# Mutating a nanobody against an Enterococcus faecalis protein

The target is a 5-bromo-4-chloroindolyl phosphate hydrolysis family protein from *Enterococcus faecalis*, or possibly one domain of it. The site lies on helices that mix charged and hydrophobic side chains.

Target: LRRYKKIVKKTYIISYNELTNKSRNLKKIEQVELGVASAKGIFKHLVKYPEAITHFSDFLYHKVPEILRASERFLSIKEDKLSTEEITLATNGILSTIRVLSESITDDYEKLVSEASEEISLSKKLVERKNG

Starting nanobody: QVQLVESGGGLVQAGGSLRLSCAASGSISSFRRMGWYRQAPGKQRELVAVISPGGGIIYADSVEGRSTISSDNAKNTVYLQLSSLKPEDTAVYYCNAKRLLDPRYRGSGNYWGQGTQVTVSS

Computed backbone of the complex, before any changes:
């Protein structure tokens, strides 16, 4: 069951990467916010340290599915052709959402990498500094 | 440990221009992106523009076509040139920087300046 869930989440990350490569707008967001690269990094880290999965529930079940869904919606609207003011406003709103999610995913990855590095180097001192 | 100091704000008439500067206390090449956000009274802080070392740039729709973000690595400074200013551009403008992914122990890797006021009179 756990392996099945991991496989499903890897598929989502693969799809997110594929959709990002279909659009200059989505590639531009990736150049700036690194959401795809960060999502891959989080997944690789969770495979190595599966006990950390419980701390990434929001990433796995909200952020990744939502950025995938937003990316699919953006591409669907752009494929429909013309640019009216209403379509432009809708697509700009979707792009803004994708950028914010991409930024948030990357923030999660940086926190993960920083905490993993801290935990390795500080494990021996943790008791006294954390009070707890 | 990085300080960001904004400058260049002030009072300007509608239609005018301003150049905002954000000086970093360390090398800006150590950031994966830097940018500008703004917050008007009673509103949420919003993106204005961001730039990455790889050359990626994103502008908010509200300023696209009337703003230019750029960087000077030798001076560790990021600039935002605003033109055709409107009263709705009135806000406190904040510089933001996010650190490159670094396995060394550090806090959030997300740095904010204290802000510079831009006021656009009608």
């Amino acid at each position: 069951l756990r392996r099945y869930k991991k496989i499903v989440k890897k598929t989502y990350i693969i799809s997110y990467n594929e959709l990002t490569n279909k659009s200059r707008n989505l590639k531009k967001i990736e150049q700036v916010e690194l959401g795809v690269a960060s999502a891959k990094g989080i997944f690789k880290h969770l495979v190595k340290y599966p006990e950390a999965i419980t701390h990434f529930s929001d990433f796995l079940y909200h952020k990744v599915p939502e950025i995938l869904r937003a990316s699919e919606r953006f591409l669907s609207i752009k494929e429909d052709k013309l640019s009216t003011e209403e379509i432009t406003l809708a697509t700009n709103g979707i792009l803004s959402t994708i950028r914010v999610l991409s930024e948030s995913i990357t923030d999660d990855y940086e926190k993960l990498v920083s905490e993993a590095s801290e935990e390795i180097s500080l494990s021996k001192k943790l008791v006294e500094r954390k009070n707890g | 440990q990085v300080q960001l100091v904004e400058s260049g704000g002030g009072l300007v008439q509608a239609g005018g221009s301003l150049r905002l500067s954000c000086a970093a206390s360390g090398s800006i090449s150590s950031f994966r992106r830097m940018g500008w956000y703004r917050q008007a009274p009673g509103k949420q802080r919003e993106l204005v523009a961001v730039i990455s070392p790889g050359g990626g740039i994103i502008y908010a729709d509200s300023v696209e076509g009337r703003s230019t973000i750029s960087s000077d690595n030798a001076k560790n400074t990021v600039y935002l040139q605003l033109s055709s200013l409107k009263p709705e551009d009135t806000a406190v403008y904040y510089c933001n920087a996010k650190r490159l992914l670094d396995p060394r122990y550090r806090g959030s890797g997300n740095y904010w300046g204290q802000g510079t006021q831009v006021t656009v009179s009608s």

Every structure and outcome here is a computer prediction, not a measurement. Numbering runs sequentially along each chain, ignoring antibody conventions. Mutations are always in the binder, whose recognition loops are CDR1, CDR2 and CDR3. Each trial is compared with the working design, the best so far.

## Arg33 to Lys

Q: In CDR1, Arg33 touches target Val32, pairs with Glu33 and Glu103, and sits near Arg99. Does lysine compromise binding?

A: No, predicted binding strengthens, and Lys33 is kept. Both salt bridges persist, as does the nearby positive charge, so the contacts don't explain the gain.

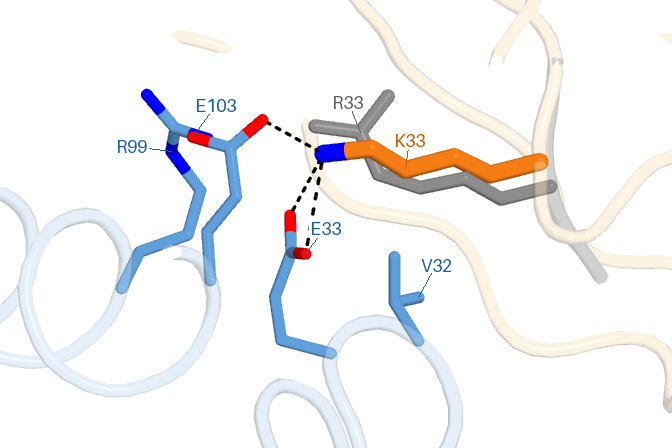
Arg33 (gray) to Lys (orange), with target Val32, Glu33, Arg99 and Glu103 (blue). Only one of the repeated predictions is pictured each time, with dashes for its possible hydrogen bonds; some don't hold up in repeat predictions, and the text doesn't count them.

## Ile58 to Thr

Q: In CDR2, Ile58 rests against target Ile29, Val32 and Arg99. Threonine makes a better binder: agree or disagree?

A: Disagree; modelled binding is far worse. Thr58 only grazes the target, probably giving up hydrophobic packing with nothing in return.

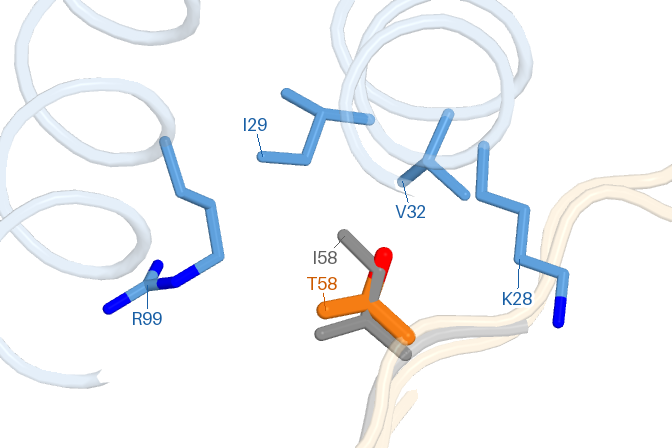
Ile58 to Thr, with target Lys28, Ile29, Val32 and Arg99.

## Ile58 to Asp

Q: Does replacing that same packed isoleucine with aspartate hold the target more firmly?

A: Yes, more firmly in the prediction, and Asp58 is kept. It meets target Lys28 and Ile29 and forms a salt bridge with Arg99. Negative charge likely suits this basic patch.

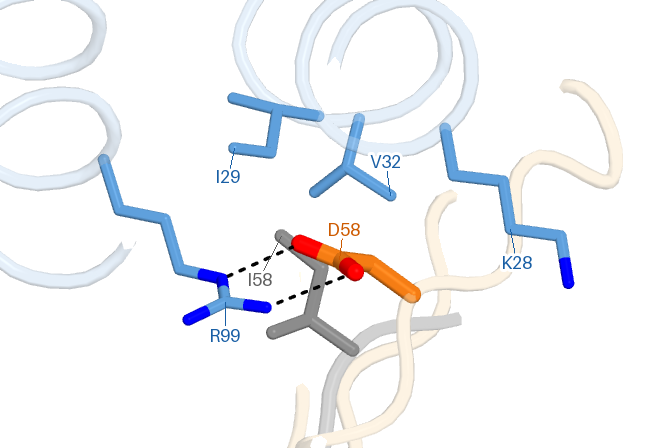
Ile58 to Asp, with target Lys28, Ile29, Val32 and Arg99.

## Arg32 to Val and Ser52 to Thr

Q: CDR1's Arg32 pairs with target Asp107 and Glu110, while CDR2's Ser52 skims target Gln31 and Val32. Might valine and threonine, respectively, bind more poorly?

A: Yes, far poorer binding is expected, and no reliable pose emerges. Lost salt bridges are a plausible cause, but either mutation could contribute.

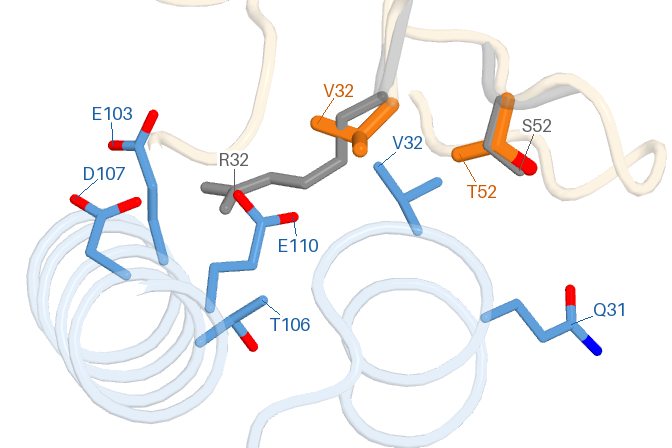
Arg32 to Val and Ser52 to Thr, overlaid on the earlier pose, with target Gln31, Val32, Asp107 and Glu110.

## Asp102 to Thr and Pro103 to His

Q: In CDR3, Asp102 has no lasting contact and Pro103 brushes target Ser114. How do threonine and histidine compare?

A: They are predicted to outperform the working design, and both are kept. Thr102 touches target Ser114. His103 lies against target Lys111 and hydrogen-bonds to Ser114, Glu118 and the Glu115 backbone, while binder Arg104 gains a salt bridge to Glu118. This broader grip probably explains the gain.

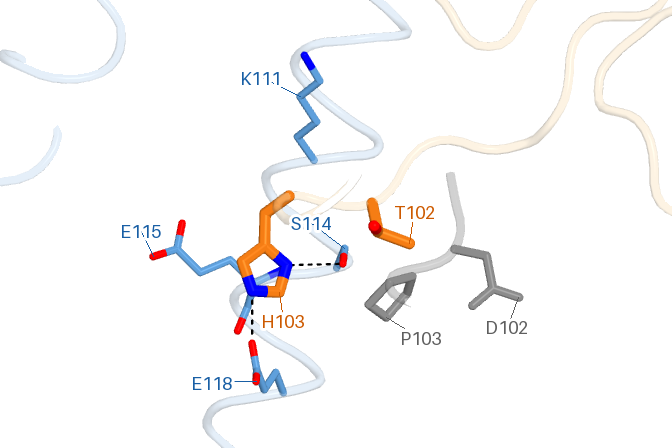
Asp102 to Thr and Pro103 to His, the old binder overlaid on the new pose, with target Lys111, Ser114, Glu115 and Glu118.

## Asp58 to Trp and Thr102 to Ser

Q: Asp58 pairs with target Arg99, and Thr102 touches target Ser114. Is the binder improved by tryptophan and serine?

A: It appears not; computed binding worsens. The pose shifts, Trp58 leans on target Ile29, Leu95 and Arg99, and Ser102 loses contact. The missing salt bridge may matter, though the mutations aren't separated.

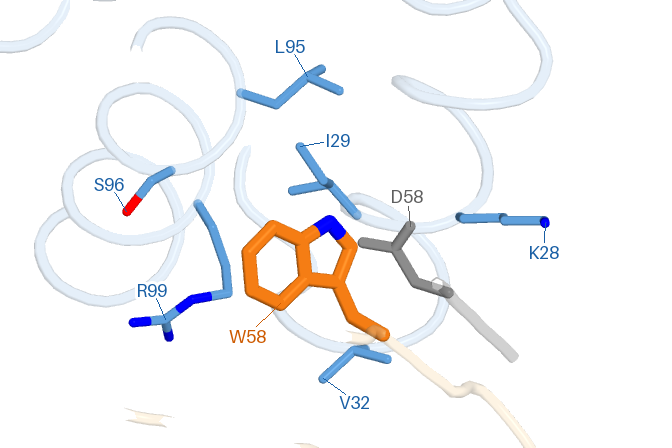
Asp58 to Trp, with target Lys28, Ile29, Leu95 and Arg99.

## Asn110 to Ser

Q: CDR3's Asn110 just reaches target Glu103. Does serine compromise binding?

A: No, predicted binding is about the same. Ser110 makes no stable contact, but there was probably little to lose. Ties like this leave the working design unchanged.

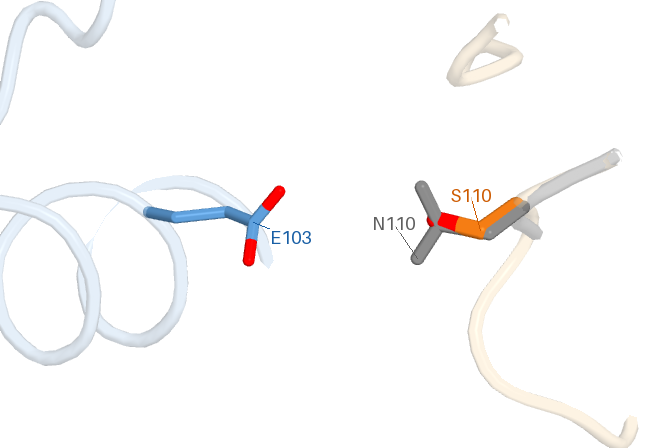
Asn110 to Ser, with target Glu103.

## Thr102 to Asp

Q: Thr102 sits against target Ser114. Restoring aspartate makes a better binder: agree or disagree?

A: Disagree; the prediction is about equal. Asp102 only brushes target Lys111 and Ser114, which suggests that binder His103 supplies the earlier paired gain.

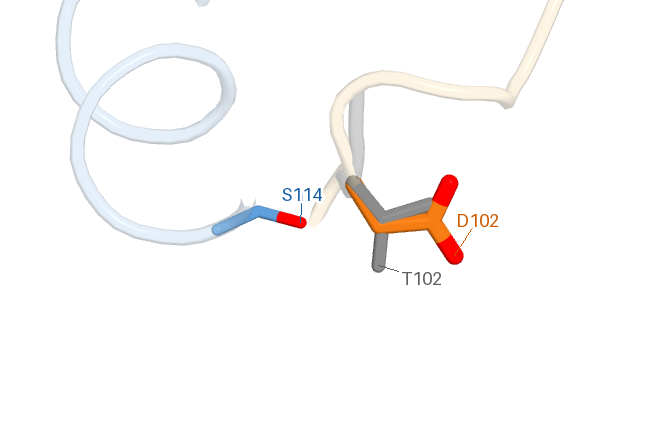
Thr102 to Asp, with target Ser114.

## Arg32 to Tyr

Q: Arg32 pairs with target Asp107 and Glu110, touches Thr106 and hydrogen-bonds to the Glu103 backbone. Does tyrosine hold on more firmly?

A: No, far less firmly in the model. Tyr32 hydrogen-bonds to target Glu33 and contacts Glu103 and Thr106, but its neutral ring cannot replace the salt bridges, the likely problem. Binder Lys98 also loses its bridge to target Asp107.

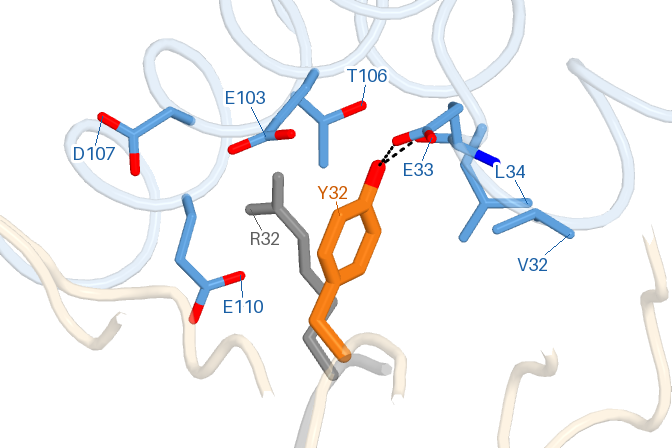
Arg32 to Tyr, with target Glu33, Glu103, Thr106, Asp107 and Glu110.

## Gly56 to Ala and Leu101 to Pro

Q: CDR2's Gly56 skims target Gln31 and Val32. CDR3's Leu101 contacts target Asp107 and Lys111, and its backbone hydrogen-bonds to Glu110. Might alanine and proline bind more poorly?

A: Yes, poorer binding is expected. Ala56 meets target Gln31. Pro101 still packs but lacks the backbone bond, and binder Arg32 loses its bridge to target Asp107. Proline's missing amide hydrogen may contribute, though neither mutation is tested alone.

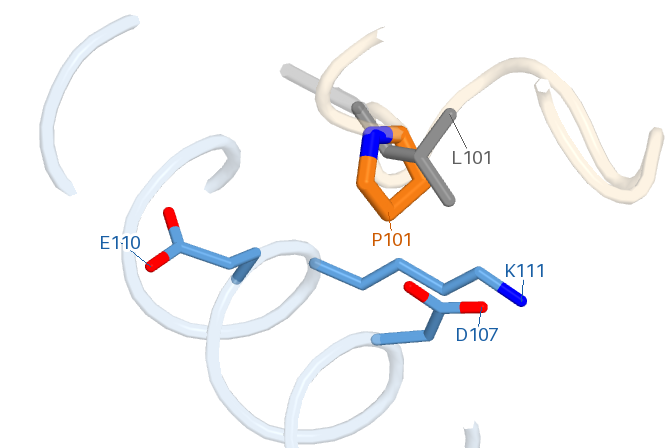
Leu101 to Pro, with target Asp107, Glu110 and Lys111.

## Arg32 to Phe

Q: How does phenylalanine fare in place of Arg32, the partner of target Asp107 and Glu110?

A: It is predicted to underperform badly. Phe32 settles against target Glu33, Leu34 and Thr106. Again, aromatic packing seems a poor substitute for positive charge.

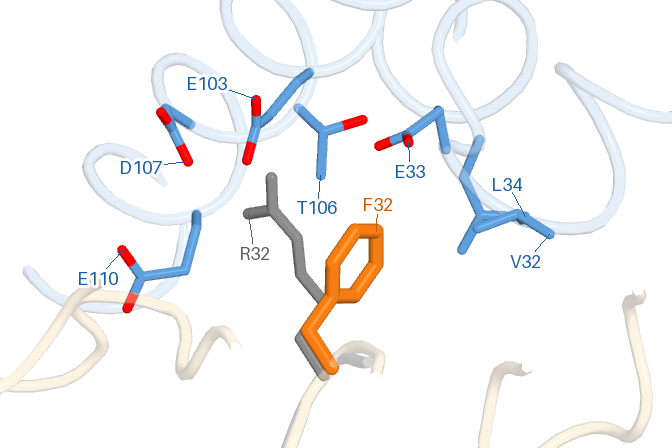
Arg32 to Phe, with target Glu33, Leu34, Thr106, Asp107 and Glu110.

## Arg32 to Asn and Asp58 to Tyr

Q: Arg32 bridges to target Asp107 and Glu110, and Asp58 to target Arg99. Is the binder improved by asparagine and tyrosine?

A: It appears not; computed binding falls sharply. In a shifted pose, Asn32 touches target Leu34, and Tyr58 meets target Ile29 and Arg99. Losing salt bridges at both positions probably hurts, in unknown shares.

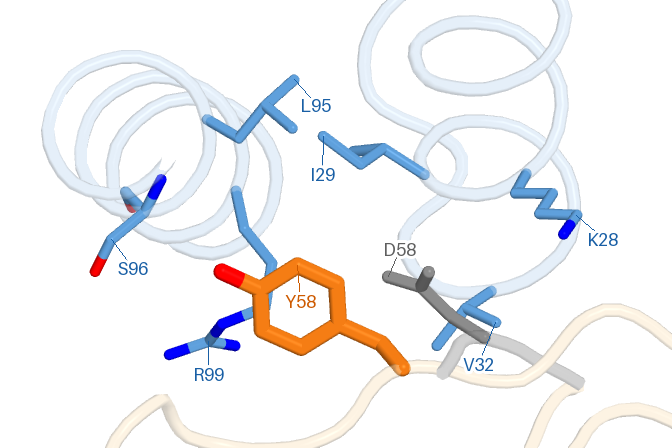
Asp58 to Tyr, with target Lys28, Ile29 and Arg99.

## Ile57 to Pro

Q: CDR2's Ile57 lightly contacts target Lys28, Gln31 and Val32. Does proline compromise binding?

A: Yes, severely in the prediction, which finds no dependable pose. Such faint contacts don't explain this; proline may distort the binder's backbone.

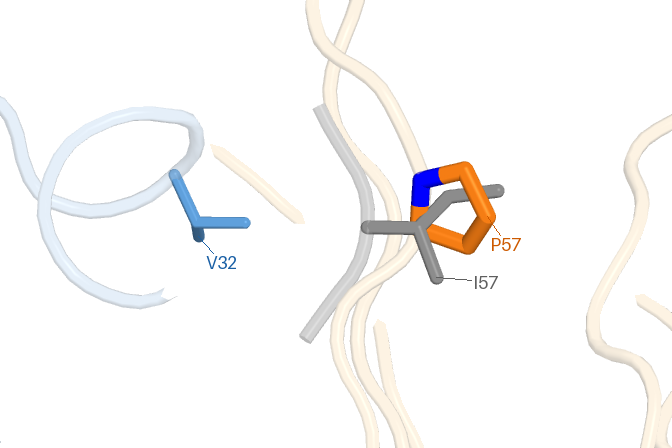
Ile57 to Pro, overlaid on the earlier pose, with target Val32.

## Gly56 to Tyr

Q: Gly56 hardly reaches target Gln31 and Val32. Tyrosine makes a better binder: agree or disagree?

A: Disagree; modelled binding is about equal. Tyr56 rests on target Gln31, where there seems to be room but little reward.

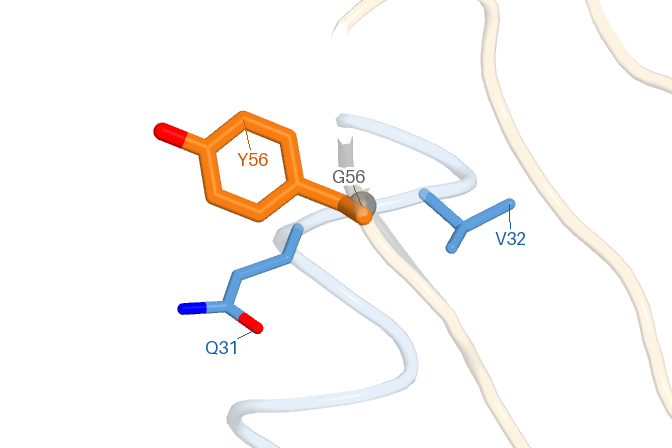
Gly56 to Tyr, with target Gln31 and Val32.

## Tyr59 to Ile

Q: CDR2's Tyr59 grazes target Arg99. Does isoleucine give a firmer hold?

A: No, the predicted hold is about as firm. Ile59 makes a backbone hydrogen bond to target Lys28, and the side chain probably matters little.

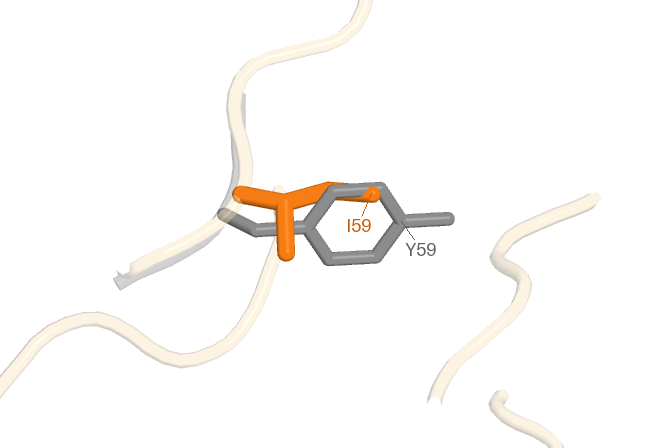
Tyr59 to Ile, with no target residue close enough to draw.

## Ser52 to Tyr

Q: Ser52 only brushes target Gln31. Might tyrosine bind more poorly?

A: Yes, far poorer binding is expected, with no trustworthy pose. Space may be tight here, which would also fit the earlier variant containing Thr52.

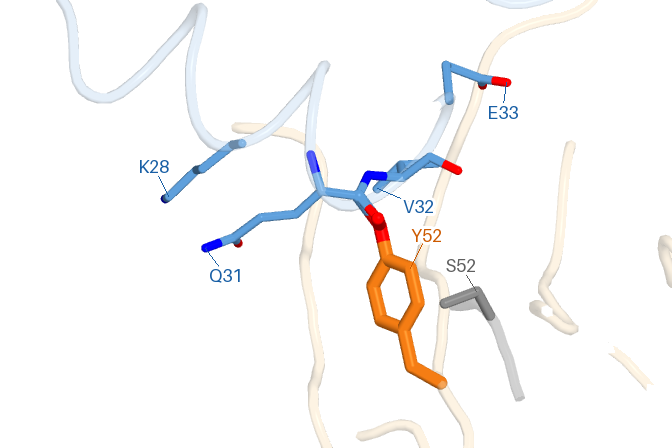
Ser52 to Tyr, with target Lys28, Gln31, Val32 and Glu33.

## Val50 to Trp

Q: CDR2's Val50 nestles against target Val32. How does tryptophan compare?

A: It is predicted to underperform. Trp50 reaches target Glu33 and Arg99 as well as Val32, but its bulk may crowd these charged residues.

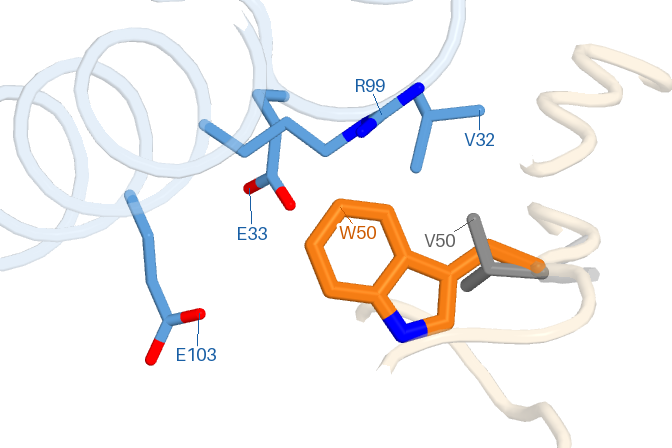
Val50 to Trp, with target Val32, Glu33, Arg99 and Glu103.

## Tyr59 to Glu

Q: Tyr59 makes only glancing contact with target Arg99. Is the binder improved by glutamate?

A: It appears not; predicted binding barely changes. Glu59 gains a salt bridge to target Lys28 and a backbone hydrogen bond to Arg99, perhaps offset by the cost of shedding water.

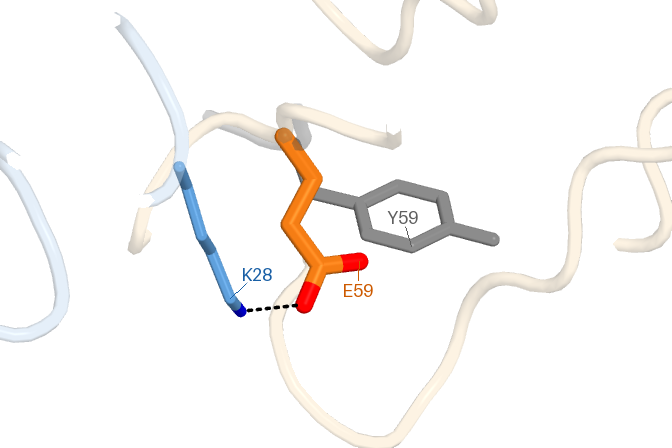
Tyr59 to Glu, with target Lys28.

## The final design

The best design carries Arg33 to Lys, Ile58 to Asp, Asp102 to Thr and Pro103 to His. It is predicted to bind far better than the start, with a confidently modelled interface.

Final nanobody: QVQLVESGGGLVQAGGSLRLSCAASGSISSFRKMGWYRQAPGKQRELVAVISPGGGIDYADSVEGRSTISSDNAKNTVYLQLSSLKPEDTAVYYCNAKRLLTHRYRGSGNYWGQGTQVTVSS

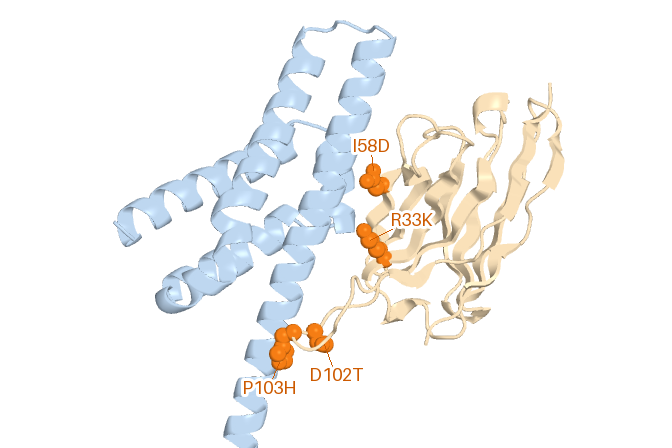
The final complex, with the target pale blue, the binder pale orange and the mutated side chains as orange spheres.

## What this target wants

The predictions favor matched charges. Binder Arg32, Lys33 and Lys98 face the acidic group of target Glu33, Glu103, Asp107 and Glu110, while binder Asp58 and Glu64 answer target Arg99, Lys28 and Arg24. In CDR3, they favor a hydrogen-bonding histidine at 103 beside target Ser114 and Glu118, supported by binder Leu101 and Arg104. Compact side chains are preferred at binder positions 50 and 52, whereas 56, 59, 102 and 110 tolerate the single mutations tried.

The predictions argue against neutral residues at 32, giving up the acid at 58, bulk at 50 or 52, and proline at 57 or, less certainly, 101.